Engineer: The target is a minor capsid protein from Lactobacillales, possibly just one domain of it.

Target sequence: MVSFKPIPKKLLIHEVSYIPPEKEGDGSIGGNTDQEPKIIKRVRFNPNHKLIKKPGNVESFTTGVLFIDSVNSAPFISPAEGGTIVFNGRKLKVLECKEAYTDQVEVHHLEVMLQ

Starting binder sequence: SDYGKPLSEEDFEEIMNELYESAKEAIEKGVSIEEYLDSPYLLLANPLSSKKRRKFDQLLRKLRQMAEEAANQ

Modelled complex:
């Protein structure tokens, strides 16, 4: 069994807002209430410019990677592809949310690829 | 830049020690150290001075050597 400690709080110096993607055909009478931003505290945004290839020959470049730690970030939620992360007034699209594991079944942290 | 301040020497040394102890435990349990280290590398890539970057790289080389030696036991 591997015990990798949580991402140190000293590196989790950022705060972001997460806006879930709009739901097509959500049928609900109240419609747009799922648009309320969620604030995620103690996260880390690192600049990163990678080419990401998706199915259907779609290519995108990242602006950065957002780290969300299962222990030290609050809340621990997984941003969905197509959602929006607001960082310092910049709106960044969620391209992909990768789960990082140790040898445990629980997710250690998230690496959110942003454009 | 709002991407973060450089780490203090104390914070850097604390993080390096925690990484060393965590990775040593992984090696003792036979976990693939290369997969274990991938995320810490990305996390530390941006806030390190050149001197701290060299120390971090030296630590990574040491951990890889330890894992190789453990695999040959």
């Amino acid at each position: 069994m591997v015990s990798f400690k949580p991402i140190p709080k000293k590196l989790l110096i950022h705060e972001v807002s997460y806006i879930p993607p709009e739901k097509e055909g959500d049928g609900s009478i109240g419609g747009n209430t799922d648009q309320e931003p969620k604030i995620i505290k103690r996260v880390r945004f690192n600049p990163n410019h990678k080419l990401i290839k998706k199915p259907g020959n779609v290519e995108s470049f990242t602006t950065g990677v957002l780290f969300i730690d299962s222990v030290n970030s609050a809340p621990f939620i997984s941003p969905a592809e197509g959602g929006t992360i607001v960082f310092n007034g910049r709106k960044l699209k969620v391209l992909e949310c990768k789960e990082a594991y140790t040898d445990q079944v629980e997710v250690h942290h998230l690496e959110v690829m942003l454009q | 830049s709002d991407y973060g301040k450089p780490l203090s020497e104390e914070d850097f040394e604390e993080i390096m020690n925690e990484l060393y102890e965590s990775a040593k435990e992984a090696i003792e349990k036979g976990v693939s150290i290369e997969e274990y280290l991938d995320s810490p590398y990305l996390l530390l890539a941006n806030p390190l001075s050149s001197k701290k970057r060299r120390k971090f790289d030296q630590l990574l080389r040491k951990l890889r050597q330890m894992a190789e030696e453990a695999a040959n036991q």

Analyst: The structures and binding outcomes discussed here are all computed, not measured.

Engineer: What happens if the binder goes from S to D at position 22 and P to Q at position 40?

Analyst: The modelled interaction gets much stronger, and this becomes the working design. In the binder's first helix, S22 only grazes the target. D22 packs against target F4, hydrogen-bonds to the backbone of target K5 and forms a salt bridge with its side chain. Binder A26 also gains target F4, and binder L42 gains target V65 and F67. Q40, like the proline, makes no lasting contact, so the aspartate is the likelier contributor, though the edits come together.

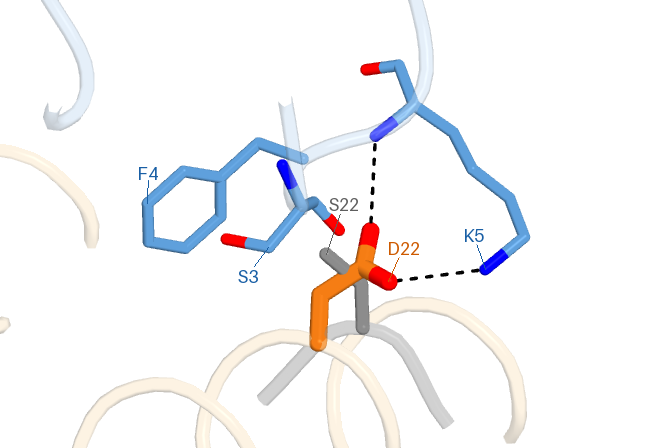
S to D at binder position 22 beside target S3, F4 and K5, with the old side chain gray, the new one orange and target residues blue. Dashes in these pictures mark polar contacts in a single prediction; the discussion ignores those that don't recur across predictions.

Engineer: How about P to I at position 6 with D to R at position 38?

Analyst: That mutant is predicted to be strongly deleterious, and neither edit is kept. No reliable bound arrangement emerges. Neither binder P6, in the opening loop, nor D38, in the second helix, has a steady target contact to lose, so the contacts don't explain it.

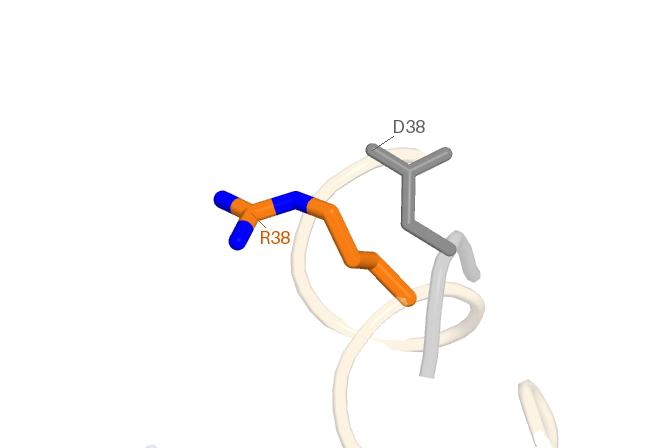
D to R at binder position 38, with no target residue near enough to draw.

Engineer: And D to E at position 22, plus Y to L at position 36?

Analyst: These are expected to hurt a great deal, so the working design stands. Binder E22 still reaches target F4 and the K5 backbone, but the salt bridge is gone. Binder L36 touches target F4 as the tyrosine does, while binder L42 loses target V65. The longer acid may misplace its charge, or leucine may fill the space less well than a ring.

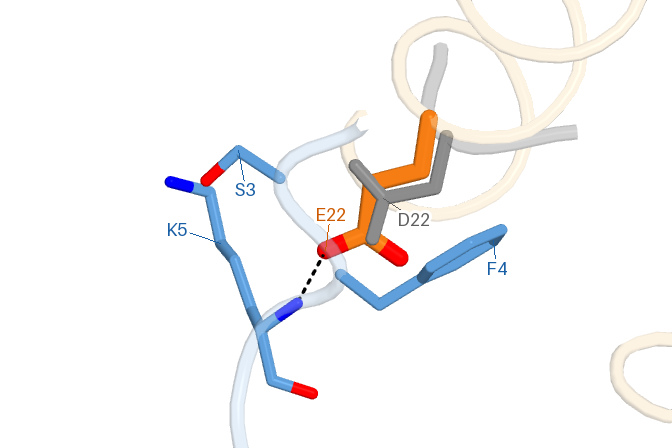
D to E at binder position 22, with target S3, F4 and K5.

Engineer: What does G to N at position 4 do alongside D to R at position 38?

Analyst: The pair is predicted to stabilize the complex, and both edits carry forward. Binder N4 hydrogen-bonds to target R44, where glycine only brushes target I13, although binder Y3 gives up its contacts with target R44 and P47. Binder R38 gains a salt bridge to target E111, despite lying near the positive target K98. Since arginine is tolerated here, the earlier loss may stem from replacing binder P6, whose rigid ring could shape the loop.

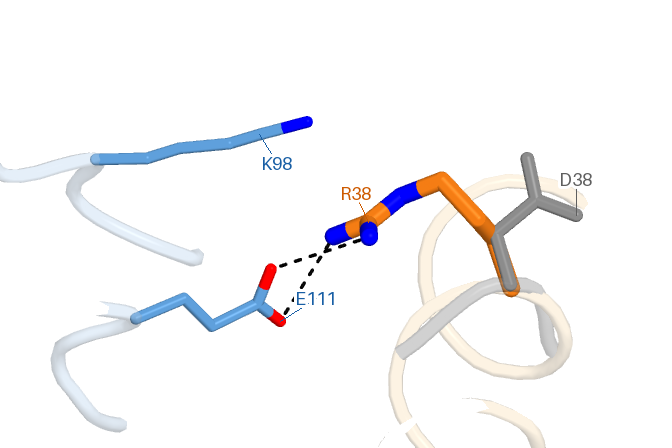
D to R at binder position 38, with target K98 and E111.

Engineer: Suppose we take D to S at position 11, E to S at position 14 and E to D at position 25?

Analyst: Binding is predicted to diminish, and the edits are dropped. Binder D11 and E14, about a helical turn apart, each form a salt bridge with target K10, which the short, uncharged serines hardly reach. Binder D25 also loosens the packing on target V2. Binder I15 picks up target K10, but that seemingly cannot replace the charge pairing.

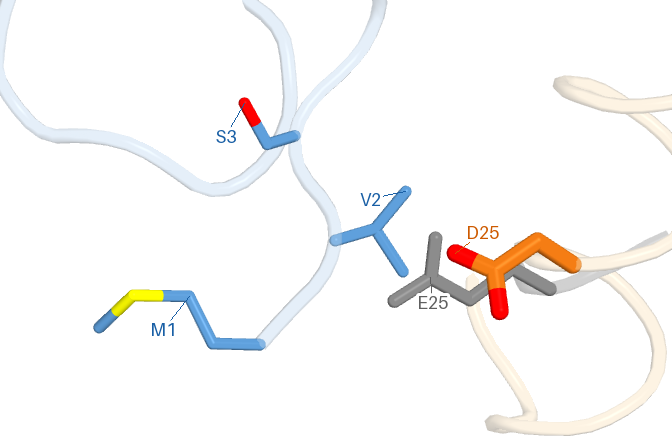
E to D at binder position 25, with target M1, V2 and S3.

Engineer: What about K to M at position 5 and I to V at position 15?

Analyst: Together they are predicted to destabilize the complex severely, leaving no dependable binding mode, and we keep neither. In the working design, binder K5 merely skims target I13, while binder I15 packs against target P8 and L11. A smaller valine might weaken that hydrophobic contact, but this mutant cannot assign the blame.

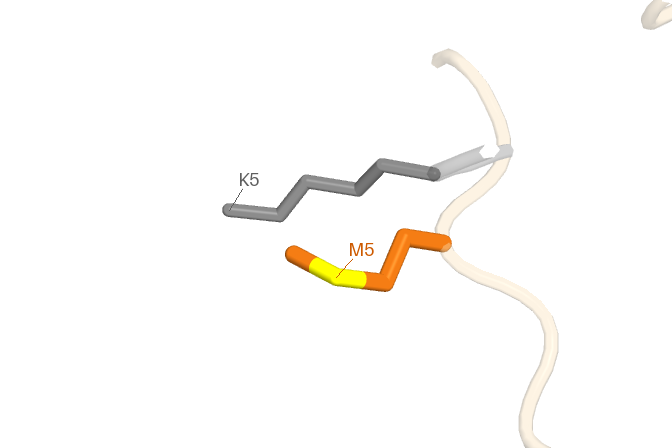
K to M at binder position 5, with no target residue within drawing range.

Engineer: And K to M at position 5 with P to A at position 47?

Analyst: This one is predicted to be neutral, so the working design is unchanged. Binder M5 has no lasting target contact. In the loop after the second helix, binder P47 rests on target R44, whereas alanine only grazes target R44 and L11. That packing appears dispensable, and methionine at position 5 need not disrupt the modelled complex.

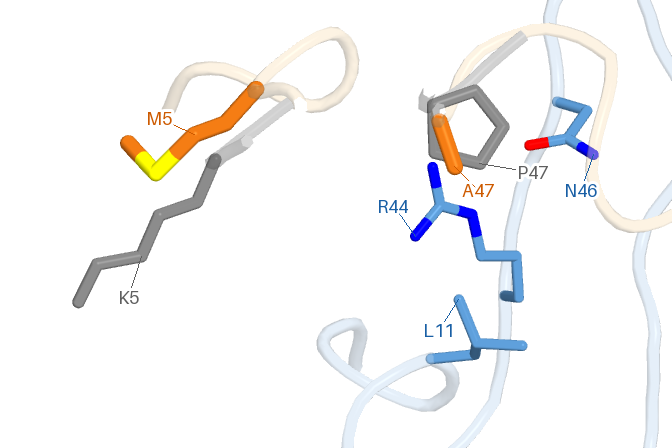
P to A at binder position 47 and K to M at position 5, with target L11, R44 and N46.

Engineer: How does the binder fare with N to E at position 4, L to T at position 43 and L to F at position 44?

Analyst: The modelled interaction gets far weaker, with no credible placement on the target, and all are discarded. In the working design, binder L43 nestles against target I7, L11, R44 and F67, its backbone hydrogen-bonding to target N46, and binder L44 also covers target L11. Small, polar threonine probably suits this largely hydrophobic patch poorly. Phenylalanine may crowd it, and replacing binder N4 puts its bond to target R44 at risk.

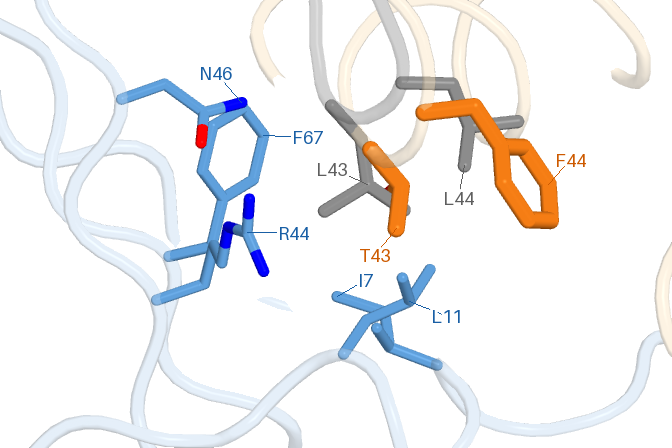
L to T at binder position 43 and L to F at position 44, with target I7, L11, R44, N46 and F67.

Engineer: What if we combine E to D at position 18, E to D at position 25 and R to K at position 38?

Analyst: Predicted binding stays about level, and the edits are not adopted. All preserve charge. Binder D18 still packs on target K5, D25 slips back from target V2, and K38 loses both the salt bridge to target E111 and the closeness to target K98, changes that may offset each other. Tolerance of binder D25 also points to the serines as the trouble in the earlier mutant.

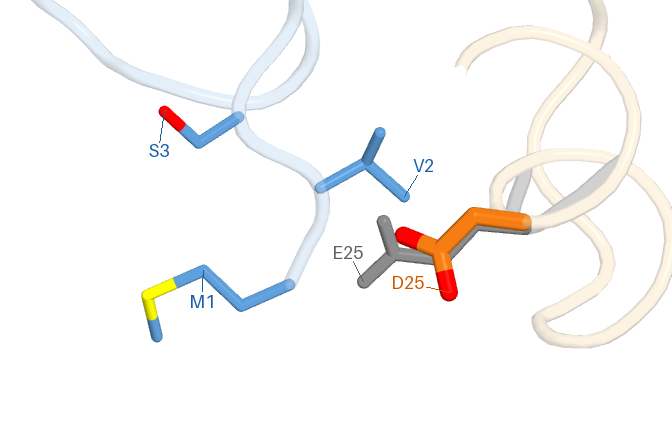
E to D at binder position 25, near target M1, V2 and S3.

Engineer: Take I to V at position 15, Y to K at position 41 and P to A at position 47. What then?

Analyst: That combination is expected to help, and it becomes the working design. Binder V15 packs on target K10 in place of P8 and L11. Binder position 41 has no steady contact before or after, and A47 again only brushes target L11 and R44. The contacts offer no clear reason for the gain. Valine is acceptable here, so its earlier poor showing seems to depend on the surrounding sequence.

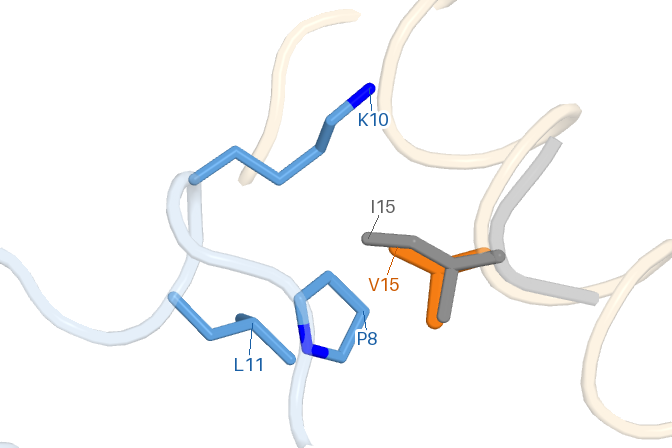
I to V at binder position 15, with target P8, K10 and L11.

Engineer: Where do L to R at position 7 and D to E at position 11 leave us?

Analyst: They are predicted to diminish binding sharply, so we retain binder L7 and D11. The leucine packs on target L11, which the charged arginine abandons, and the glutamate loses the salt bridge to target K10, suggesting that reach matters as well as charge. Farther away, binder K29 loses its bond to target M1 and binder E35 its pairing with target K98. New contacts from binder N4 and V15 apparently don't compensate.

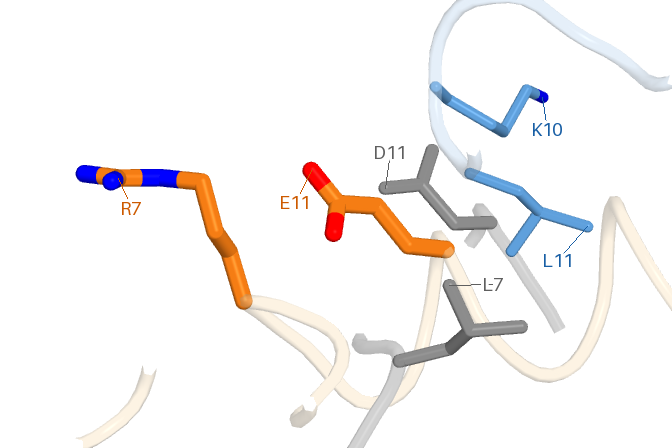
D to E at binder position 11 and L to R at position 7, with target K10 and L11.

Engineer: What is the effect of E to M at position 35 and R to E at position 38?

Analyst: A large destabilization is predicted, and the working design stays. Binder E35 and R38 pair with target K98 and E111 respectively, and neither replacement holds a contact. Binder V31 also leaves target D103. Because lysine at position 38 loses its bridge without a net penalty, the likelier causes are the missing acid at 35 or a new negative charge near target E111.

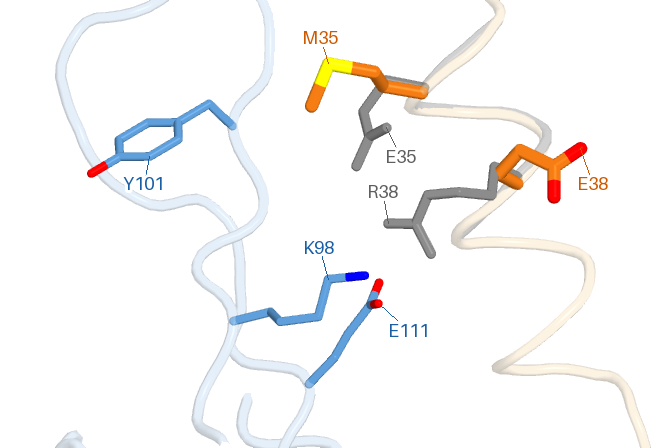
R to E at binder position 38 and E to M at position 35, with target K98, Y101 and E111.

Engineer: How about N to Y at position 4 and K to Q at position 52?

Analyst: These are predicted to boost binding, and both join the working design. By now binder N4 only grazes target P47. Tyrosine packs against target H14 and P47 and hydrogen-bonds to the backbone of target F45. Meanwhile binder Y3 lets go of target H14 and F87, and binder V15 of target K10. Position 52, in the binder's third helix, has no steady contact either way, so the tyrosine plausibly drives the gain.

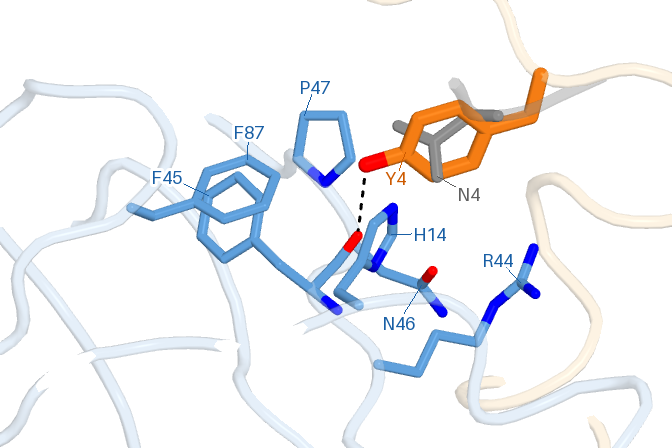
N to Y at binder position 4, with target H14, R44, F45, N46, P47 and F87.

Engineer: And E to K at position 14, D to W at position 22 and L to F at position 43?

Analyst: The prediction is strongly deleterious, and none is carried forward. Binder K14 forfeits the salt bridge to target K10. Binder W22 packs on target V2 and F4 but loses both the salt bridge and the backbone bond to target K5. Binder F43 keeps the leucine's contacts and adds target R44, though binder L44 loses target L11. Extra packing, including some from the opening loop, seems a poor trade for those polar links.

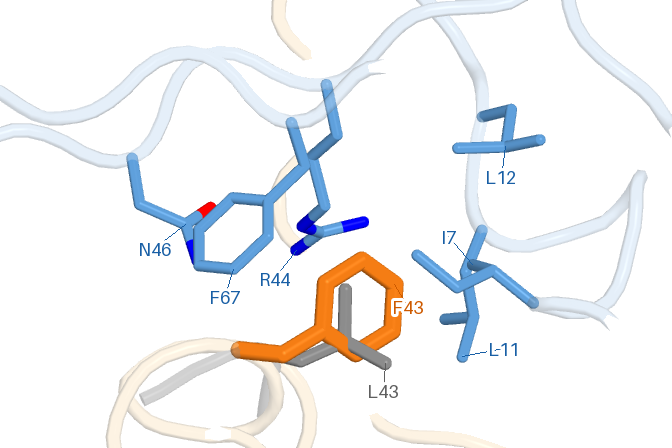
L to F at binder position 43, with target I7, L11, L12, R44, N46 and F67.

Engineer: What comes of L to W at position 42 with L to K at position 44?

Analyst: They are expected to hurt badly, yielding no trustworthy docked structure, so both leucines stay. Binder L42 packs against target V65 and F67, with a backbone hydrogen bond to target N46. Tryptophan may be too large there, while lysine at position 44 would put a charge beside the hydrophobic target L11.

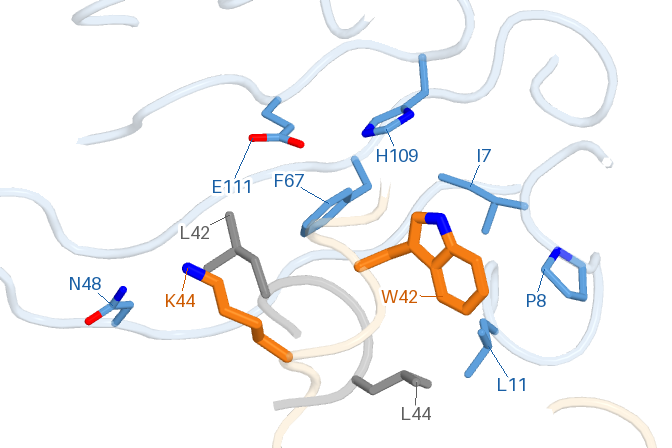
L to W at binder position 42 and L to K at position 44, with target I7, P8, L11, N48, F67, H109 and E111.

Engineer: What about Y to F at position 4 and L to Y at position 7?

Analyst: The modelled interaction weakens greatly, and the edits are set aside. Without the hydroxyl, binder F4 loses the bond to target F45 and also the packing on target H14 and P47, suggesting that the hydroxyl holds the ring in place. Binder Y3 regains target F87. Binder Y7 still touches target L11, though its bulk could contribute to the loss.

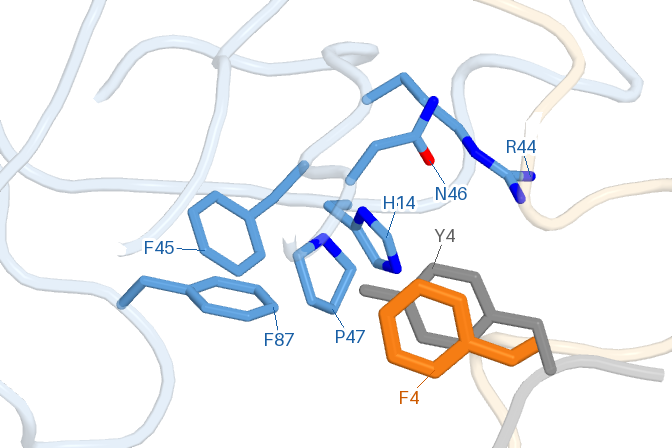
Y to F at binder position 4, with target H14, R44, F45, N46, P47 and F87.

Engineer: And L to K at position 7 with L to Y at position 43?

Analyst: That pair is predicted to destabilize the complex heavily, with no convincing bound arrangement, and is not kept. Both binder leucines pack on target L11, and L43 also meets target I7 and F67. A charged lysine and a larger, hydroxyl-bearing ring probably fit this nonpolar surface poorly.

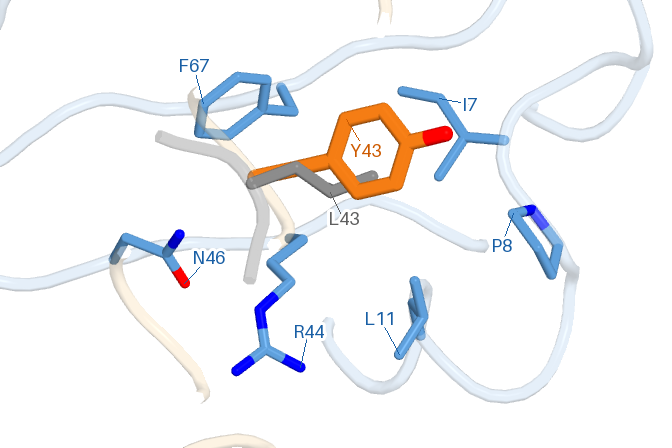
L to Y at binder position 43, with target I7, P8, L11, R44, N46 and F67.

Engineer: Which design comes out best overall?

Analyst: The working design that gains Y4 and Q52, which also carries V15, D22, R38, Q40, K41 and A47. It has a confidently modelled interface and is predicted to bind far better than the start.

Its sequence is: SDYYKPLSEEDFEEVMNELYEDAKEAIEKGVSIEEYLRSQKLLLANALSSKQRRKFDQLLRKLRQMAEEAANQ

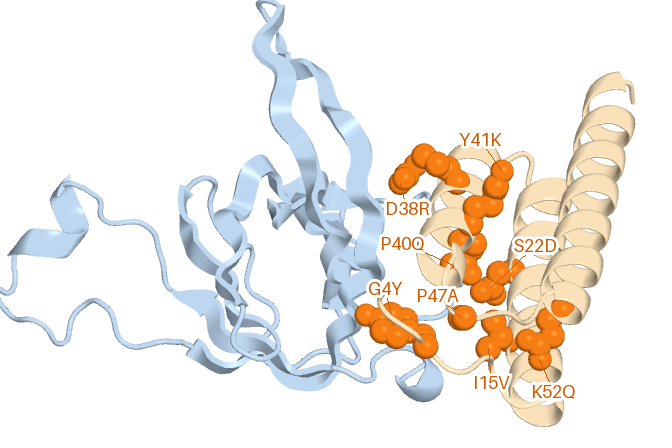
The whole final complex, with the target pale blue, the binder pale orange and side chains that differ from the start as orange spheres.

Engineer: So what does this target want from a binder?

Analyst: The predictions favor leucines at binder positions 7, 42, 43 and 44, covering target I7, L11, V65 and F67, with the backbones of 42 and 43 bonding to target N46. They favor well-placed acids facing the target's lysines: binder D11 and E14 for K10, D22 for K5 and E35 for K98. Binder position 4 does best with tyrosine, offering a ring for target H14 and P47 and a hydroxyl for the F45 backbone. Binder A26, K29, V31 and Y36 line the target's N-terminal stretch, and position 38 accepts arginine or lysine.

Every mutant combines edits, so individual preferences remain inferences. Still, the predictions argue against charged, polar or bulky replacements for those leucines, against lengthening the aspartates at binder positions 11 and 22, and against removing the tyrosine's hydroxyl or the acids that pair with the target's lysines.